The surface this binder covers is mostly greasy: a sheet edge and neighbouring helices rich in valine and alanine, ringed by a few charged and aromatic residues. It belongs to an extracellular solute-binding protein, family 7, from Alphaproteobacteria. Every structure and every verdict on binding below comes from computation, not from experiment.

Target sequence: MPLFSVPWPAQGLYTNGEIKTVDDLAGLRFRAYNATLEEFAAAVNAAPVQVEAPDIPQAFATGQVQAMITSPSTGANSKAWDFLSHYSPIDAWLPKNIVVVNKRVFDKLSPETQSAVIEAAAAAETRGWDMSRAEAAEKTKVMADNGVAIVPPSDELTTGLQAIGATMLESWKANASESAMAILDAYQK

Starting binder: PDWSNSILLEVLFQMARDIARLTGKTVTPEVFRYDGGLYVPFTLYDDDDDDDDDFLIFVRPEYD

In silico complex, binder last:
Amino acid sequence: MPLFSVPWPAQGLYTNGEIKTVDDLAGLRFRAYNATLEEFAAAVNAAPVQVEAPDIPQAFATGQVQAMITSPSTGANSKAWDFLSHYSPIDAWLPKNIVVVNKRVFDKLSPETQSAVIEAAAAAETRGWDMSRAEAAEKTKVMADNGVAIVPPSDELTTGLQAIGATMLESWKANASESAMAILDAYQK
Amino acid sequence: PDWSNSILLEVLFQMARDIARLTGKTVTPEVFRYDGGLYVPFTLYDDDDDDDDDFLIFVRPEYD
Repeated sequence: MPLFSVPWPAQGLYTNGEIKTVDDLAGLRFRAYNATLEEFAAAVNAAPVQVEAPDIPQAFATGQVQAMITSPSTGANSKAWDFLSHYSPIDAWLPKNIVVVNKRVFDKLSPETQSAVIEAAAAAETRGWDMSRAEAAEKTKVMADNGVAIVPPSDELTTGLQAIGATMLESWKANASESAMAILDAYQK
Repeated sequence: PDWSNSILLEVLFQMARDIARLTGKTVTPEVFRYDGGLYVPFTLYDDDDDDDDDFLIFVRPEYD
């Protein structure tokens, strides 16, 4: 049973050239560090390369990767201004964190406890979104102050990314339900 | 350490505190990592009855 969602950090596209549509990503070596980003790379005909966050500067310096989607926090922390020139902030195109509870366990709680859980979940959702927005704004400013061009995405790019993100969100919801049930089996007595 | 995990854990721990405040119960969160995510059980204790109420919270996936 889903309780609420928390956004991942705002995500943006990092490149060394202008990207006007998702087709401009085709053929690029693209940093992918999870299955979702491998799925994204396939959707845009990019070549996924697995690079963990500490290796980002060297991977760009050697040409192992040419583009990535990550948060402004990762961009600022890796000093992306040393090896990338453009950052385009993207609305929440990636799947959100979905916080779920075992329905059987939740149904055993008293009505008063159920109401408290729902109320606390709503407050947690608001807090998570506010914290995510504040972090994104702070770290985007750090990159801008260090010379990264903050380039709003075109309407075409935004629409293309949102369509891909919506498809990936549906895939994630299906898999999360199965993973949640597997963990619940570990708690049965 | 990923900042997204830090925000999520802070949100979940505040949620546990809010449930405790709203119910009068003791709410104890624990954090486990599993392949591809976090597992954060909340154990709810009542004065009259121990071993009562857990519920499971699952979190998916990690992005940097």

The binder's first helix lies over the target's Phe4, Val117, Ala120 and Ala124. Its third strand runs near Val99 and Val101, and its C-terminal tail reaches Arg31, Tyr33 and Thr36. Each step below is compared with the current lead, the best design so far.

## Step 1: Leu44 and Leu56

The changes are Leu44Met and Leu56Phe, both on binder strands. Leu44 only grazes the target's Thr113, and Leu56 lightly meets Val100 and Val101. The interaction made by the double variant is predicted to keep the strength of the current lead, which stays as it is. Met44 still just brushes Thr113, while Phe56 now rests on Leu3 and Val117. One greasy side chain has replaced another at both positions, which may be why little changes.

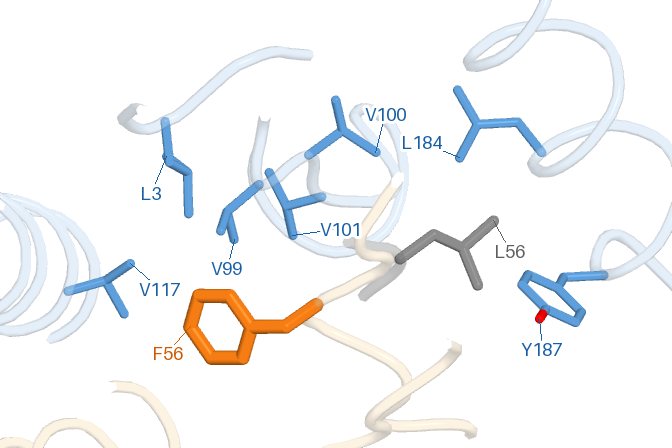
Close-up of Leu56Phe, with the old side chain in gray, the new one in orange, and the target's Leu3, Val99, Val100, Val101, Val117, Leu184 and Tyr187 in blue. The close-ups each come from a single predicted structure, whose polar contacts are dashed; a bond that most other predictions lack is treated as absent in the text.

## Step 2: Leu12, Phe32 and Asp53

The changes are Leu12Arg, Phe32Tyr and Asp53Glu. Leu12, on the first helix, sits against the target's Val99; Phe32 and Asp53 have no steady contact. The computed verdict on this variant is strongly detrimental, so the current lead stays. The model finds no bound arrangement it can trust, leaving no new contacts to compare. Placing a charged arginine where leucine met a valine is a plausible cause, but the three changes were not separated.

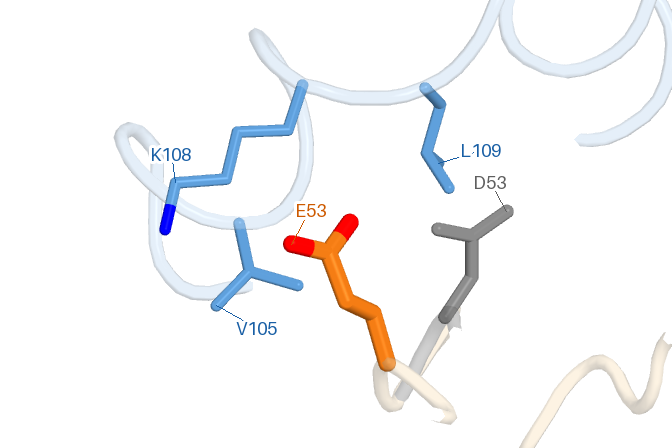
Close-up of Asp53Glu, laid onto the earlier design's pose, with the target's Val105, Lys108 and Leu109.

## Step 3: Asn5, Arg60 and Asp64

The changes are Asn5Phe, Arg60Val and Asp64Glu. Asn5 has no steady contact, and Arg60 skims Trp8, Lys96, Asn97 and Ile98. Asp64, in the tail, pairs with Arg31 and hydrogen-bonds around Tyr33 and Thr70. As long as these changes are included, the binder is expected to track the current lead closely; they are not carried forward. Phe5 still finds no partner, and Val60 skims only Asn97 and Ile98. Glu64 keeps the salt bridge to Arg31 but loses the hydrogen bonds. The retained charge pairing may help offset that loss.

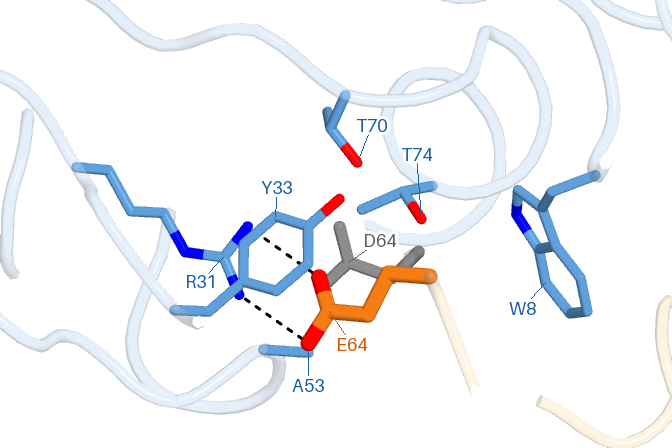
Close-up of Asp64Glu, with the target's Trp8, Arg31, Tyr33, Ala53, Thr70 and Thr74.

## Step 4: Tyr39, Asp53 and Leu56

The changes are Tyr39Trp, Asp53Asn and Leu56Ile. Tyr39 rests on the target's Ile183 and Tyr187, with a hydrogen bond to Tyr187. Asp53 has no steady contact, and Leu56 lightly meets Val100 and Val101. Together the changes are predicted to produce binding equivalent to the current lead, which is kept. Trp39 loses its steady contacts, Asn53 grazes Val105, and Ile56 lightly meets Leu3 and Val99 to Val101. The contacts do not explain why losing those of Tyr39 costs so little.

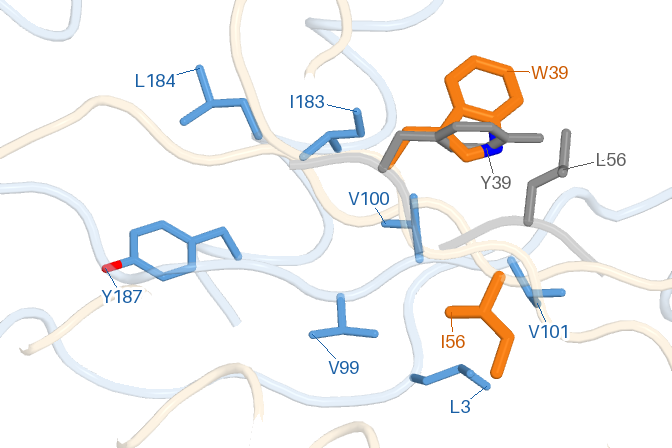
Close-up of Leu56Ile and Tyr39Trp, with the target's Leu3, Val99, Val100, Val101, Ile183, Leu184 and Tyr187.

## Step 5: Thr23, Tyr34 and Arg60

The changes are Thr23Leu, Tyr34Phe and Arg60Trp. Thr23 sits on the target's Thr113, Tyr34 on Ile183, and Arg60 skims Trp8 and Lys96 to Ile98. Under this trio, predicted affinity for the target goes down sharply, and the current lead stays. Leu23 and Phe34 keep their partners, and Trp60 gains Trp172 and Ala176. Yet the first helix loses contacts to Phe4, Val99 and Glu119. Fitting in the bulky tryptophan may disturb the helix, though the trio cannot settle that.

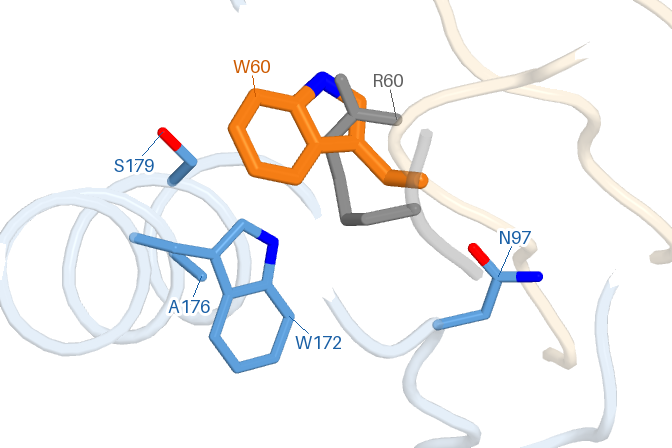
Close-up of Arg60Trp, with the target's Asn97, Trp172, Ala176 and Ser179.

## Step 6: Asp18 and Leu44

The changes are Asp18Leu, on the first helix, and Leu44Arg, on the second strand. Asp18 grazes the target's Ala120 and Ala123; Leu44 grazes Thr113. The interaction made by this variant is predicted to lose a great deal of strength against the current lead, which stays. No trustworthy bound arrangement emerges, so the contacts cannot say which change matters more, or why.

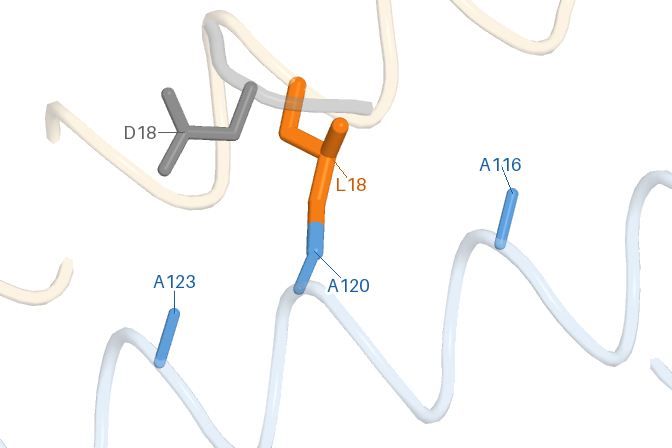
Close-up of Asp18Leu, with the target's Ala116, Ala120 and Ala123.

## Step 7: Leu8 and Lys25

The changes are Leu8Pro and Lys25Tyr. Leu8, on the first helix, packs against the target's Val6; Lys25, in a loop, grazes Thr113. The computed verdict is detrimental, and the current lead stays. Pro8 touches Val6, Trp8 and Asn97, and Tyr25 still grazes Thr113, but helix contacts to Phe4 and Glu119 vanish. Proline fits poorly inside a helix, which may outweigh its extra contacts.

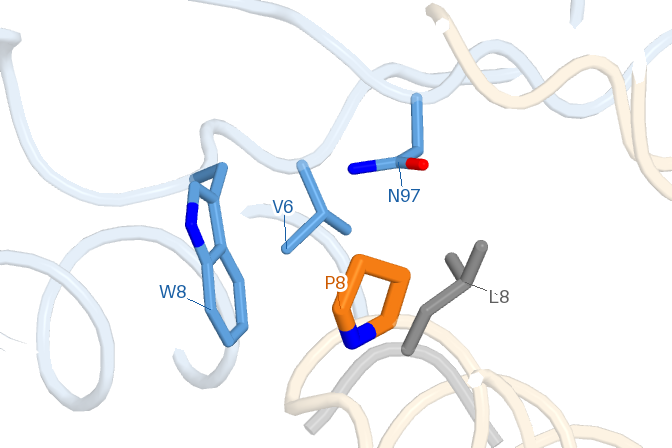
Close-up of Leu8Pro, with the target's Val6, Trp8 and Asn97.

## Step 8: Phe55, Pro61 and Asp64

The changes are Phe55Leu, Pro61Ser and Asp64Val. Phe55 packs against the target's Val101, Val105 and Val117, and Pro61 against Trp172. Asp64 pairs with Arg31 and hydrogen-bonds around Tyr33 and Thr70. As long as these three are included, the binder is expected to outbind the current lead, so this variant becomes the new one. The pose shifts. Leu55 keeps Val101 and Val117, Ser61 hydrogen-bonds to Asn97, and Val64 has no steady contact. Polar serine suits Asn97, which may contribute, but the three changes share the credit.

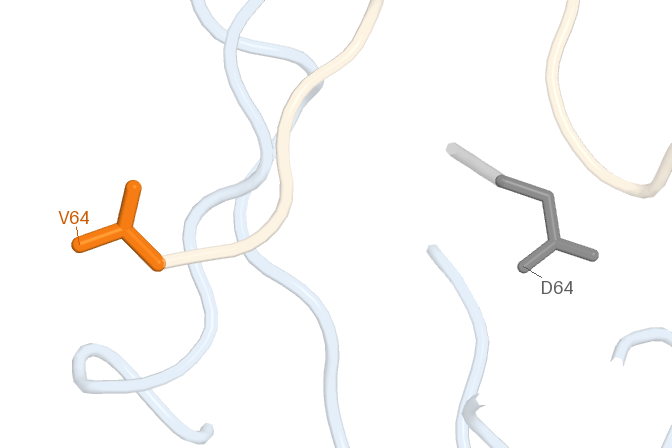
Close-up of Asp64Val, with the old binder laid onto the new pose and no target residue close enough to be drawn.

## Step 9: Leu55 and Ile57

The changes are Leu55Gln and Ile57Gln. Leu55 now packs against the target's Val101 and Val117, while Ile57 skims Val99 and Val100. Together they are predicted to produce looser binding than the current lead, which stays. Gln55 merely grazes Val105, Gln57 skims Leu3 and Val101, and neighbouring contacts to Asn102 and Leu109 disappear. Polar glutamine is probably a poor match for this valine-rich patch.

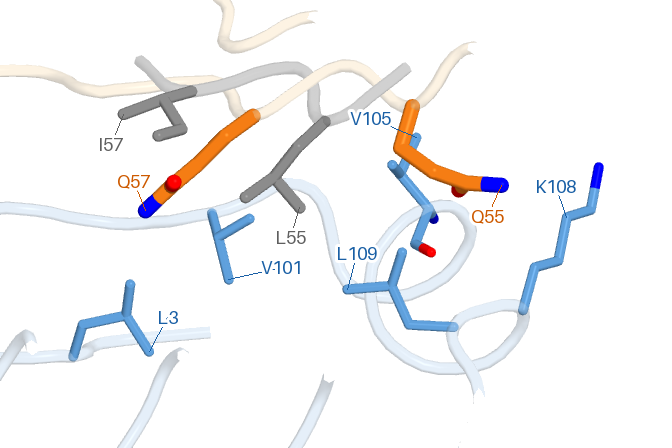
Close-up of Leu55Gln and Ile57Gln, with the old binder laid onto the new pose and the target's Leu3, Val101, Val105, Lys108 and Leu109.

## Step 10: Trp3, Ser4 and Tyr63

The changes are Trp3Glu, Ser4Lys and Tyr63Val, at the two ends of the chain. Trp3 packs against the target's Trp8, Ser4 grazes it, and Tyr63 packs against Thr36 and Pro95. Under this trio, predicted affinity for the target holds steady, and the current lead is kept. Glu3 hydrogen-bonds to Ser71 and Thr74, Lys4 has no steady contact, and Val63 keeps only Thr36. The new polar contacts of Glu3 may make up for the lost aromatic one.

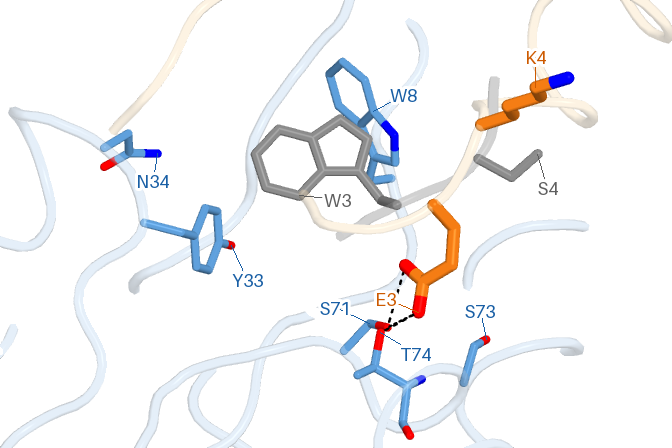
Close-up of Trp3Glu and Ser4Lys, with the target's Trp8, Tyr33, Asn34, Ser71, Ser73 and Thr74.

## Step 11: Glu10 and Met15

The changes are Glu10Asp and Met15Phe, both on the first helix. Glu10 packs against the target's Met131; Met15 sits among Phe4, Ala120, Ala121 and Ala124. The interaction made by this variant is predicted to gain strength over the current lead, and it takes that place. Asp10 keeps Met131 and adds a salt bridge to Arg127, while Phe15 keeps its old partners and adds Leu3. Opposite charges and a larger greasy ring both plausibly help; their shares are unknown.

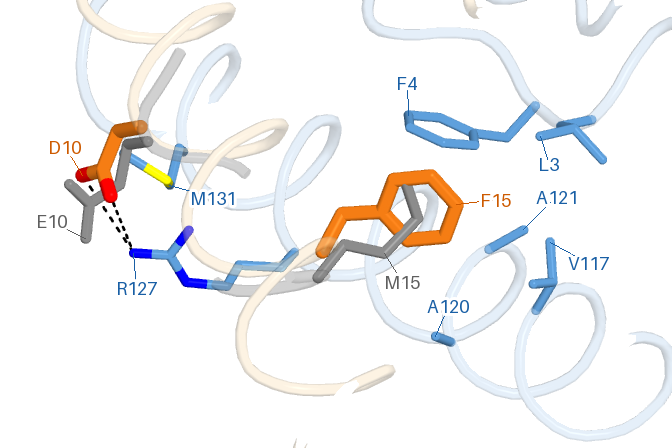
Close-up of Met15Phe and Glu10Asp, with the target's Leu3, Phe4, Val117, Ala120, Ala121, Arg127 and Met131.

## Step 12: Asp2 and Tyr63

The changes are Asp2Met and Tyr63Pro. In this lead, Asp2 pairs with the target's Arg31 and hydrogen-bonds to Thr70 and Thr74. Tyr63 packs against Thr36, Pro95, Met168 and Leu169, and its backbone bonds to Asn34 and Thr36. The computed verdict is detrimental, and the current lead stays. Met2 has no steady contact, and Pro63 barely meets Thr36 and Pro95. Uncharged methionine cannot pair with Arg31, a likely part of the loss.

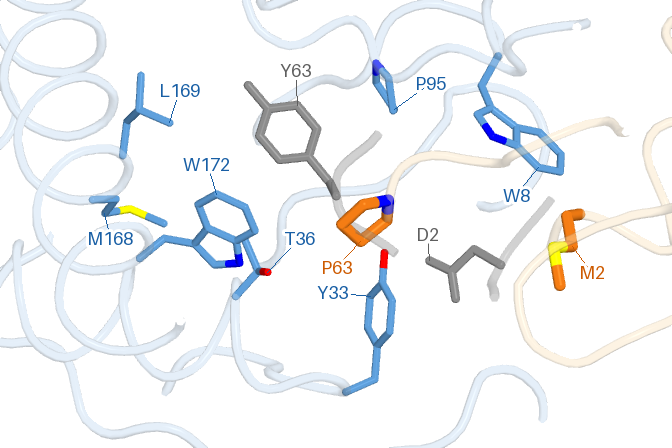
Close-up of Tyr63Pro and Asp2Met, with the target's Trp8, Tyr33, Thr36, Pro95, Met168, Leu169 and Trp172.

## Step 13: Asp10 and Asp18

The changes are Asp10Asn and Asp18Ile. Asp10 holds the salt bridge to the target's Arg127 and packs against Met131; Asp18 grazes Ala120 and Ala123. As long as both are included, the binder is expected to underperform the current lead by a wide margin, so the lead stays. Asn10 keeps Met131 and a hydrogen bond to Arg127, and Ile18 packs against Ala120. Losing negative charge near Arg127 may explain part of the drop.

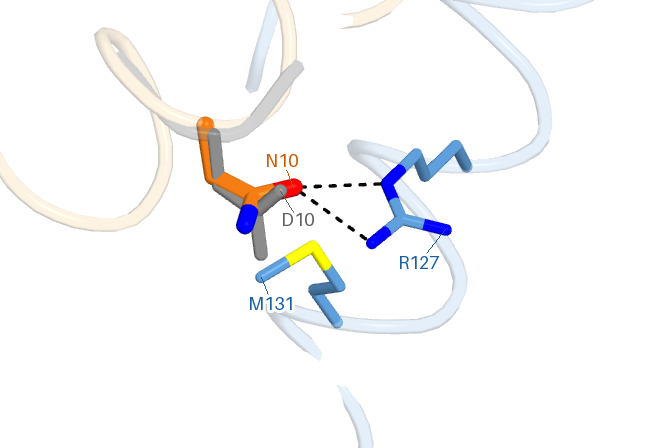
Close-up of Asp10Asn, with the target's Arg127 and Met131.

## Step 14: Asp2, Ile7 and Glu62

The changes are Asp2Gln, Ile7Val and Glu62Asp. Asp2 pairs with the target's Arg31, and Ile7 packs against Met131 and Glu135. Glu62 packs against Lys96 and Trp172, and its side chain bonds to the backbone of Lys96. Together they are predicted to produce looser binding than the current lead, which stays. Gln2 has no steady contact, Val7 keeps only Met131, and Asp62 keeps only its backbone pairing with Lys96. Lost charge at position 2 and shorter side chains at 7 and 62 may all contribute.

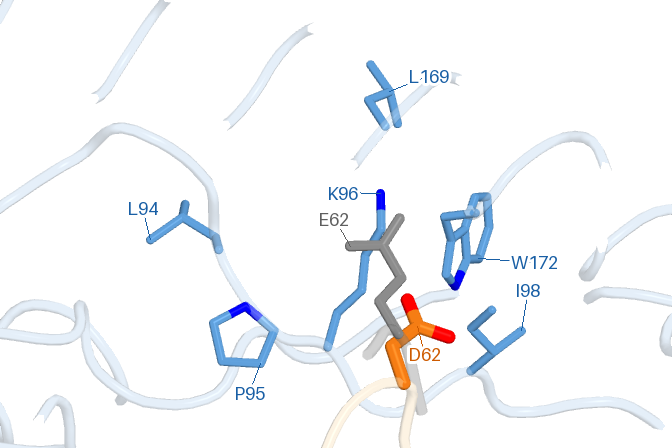
Close-up of Glu62Asp, with the target's Leu94, Pro95, Lys96, Ile98, Leu169 and Trp172.

## Step 15: Asp2 and Thr23

The changes are Asp2Phe and Thr23Phe. Asp2 pairs with the target's Arg31, and Thr23 packs against Thr113. Under this pair, predicted affinity for the target goes down sharply, and the current lead stays. The pose shifts: Phe2 only grazes Asn97, Phe23 gains Leu109 beside Thr113, and Trp3 and Asp10 lose packing. Phe2 cannot replace the charge pairing, and bulky Phe23 may help push the binder out of place.

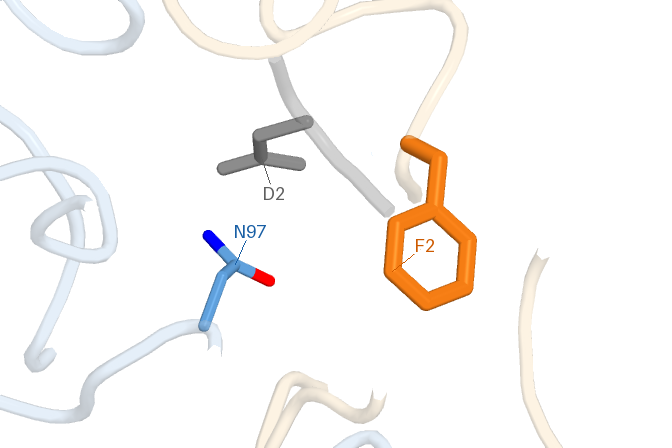
Close-up of Asp2Phe, with the old binder laid onto the new pose and the target's Asn97.

## Step 16: Leu8 and Tyr34

The changes are Leu8Gln and Tyr34Leu. Leu8 packs against the target's Val6 and Asn97, and Tyr34 against Ile183. The interaction made by this variant is predicted to lose much of its strength against the current lead, which stays. Gln8 hydrogen-bonds to Asn97 but gives up Val6, and Leu34 has no steady contact. Swapping greasy for polar beside Val6 and losing the aromatic ring near Ile183 are both possible causes.

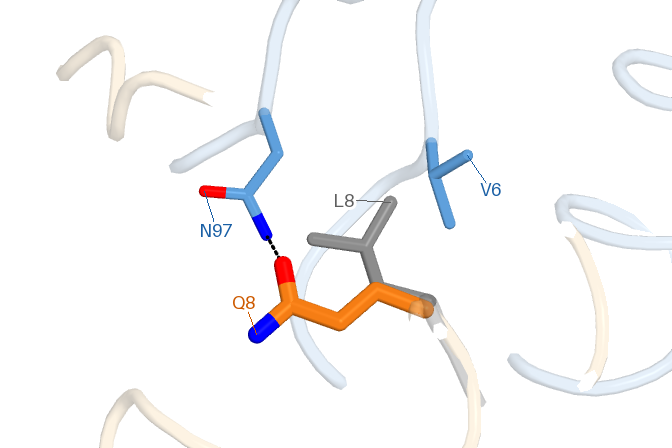
Close-up of Leu8Gln, with the target's Val6 and Asn97.

## Step 17: Arg60 and Tyr63

The changes are Arg60Lys and Tyr63Leu. Arg60 packs against the target's Trp172 and pairs through its backbone with Ile98. Tyr63 packs against Thr36, Pro95, Met168 and Leu169, with backbone bonds to Asn34 and Thr36. The computed verdict is detrimental, and the current lead stays. Lys60 keeps the Ile98 pairing and bonds to the backbone of Ala176, but loses Trp172. Leu63 packs against Trp93 and Met168 without the backbone bonds. Smaller leucine probably covers less of this pocket.

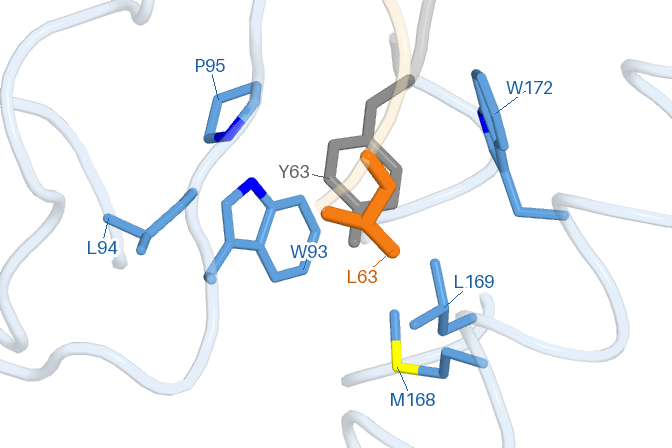
Close-up of Tyr63Leu, with the old binder laid onto the new pose and the target's Trp93, Leu94, Pro95, Met168, Leu169 and Trp172.

## The design that remains

The best design is the one from step 11, carrying Glu10Asp, Met15Phe, Phe55Leu, Pro61Ser and Asp64Val. It is predicted to bind far better than the starting binder.

Final binder: PDWSNSILLDVLFQFARDIARLTGKTVTPEVFRYDGGLYVPFTLYDDDDDDDDDLLIFVRSEYV

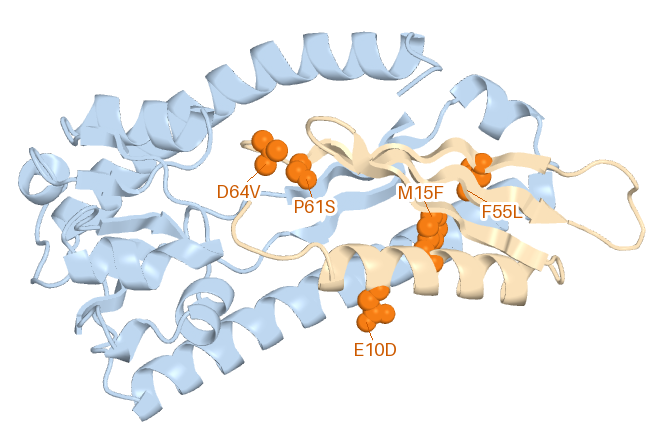
The whole final complex, target in pale blue and binder in pale orange, with the side chains that differ from the start shown as orange spheres.

## What this target wants from a binder

The predictions favor a greasy face on the first helix. Leu8 and Phe15 meet the target's Val6, Leu3, Phe4 and alanines, and neither proline nor glutamine did well at position 8. Position 55 likewise seems to want a greasy side chain against Val101 and Val117.

Charge matters at the rim. Aspartate at position 10 faces Arg127, and aspartate at position 2 faces Arg31; all three replacements at position 2 came with weaker predicted binding, though always alongside other changes. Asp18 is also best left alone, since both greasy replacements accompanied large predicted losses, again in company.

Tyr34 and Glu62 look worth keeping, with the same caveat. Tyr63 is less certain: valine was tolerated in an earlier lead, while proline and leucine came with losses in the later one. Positions 44 and 56 accept other greasy residues, but arginine at 44 came with a large loss. At position 64 the charge seems dispensable. Above all, the predictions advise against putting polar or charged side chains into the valine-rich centre.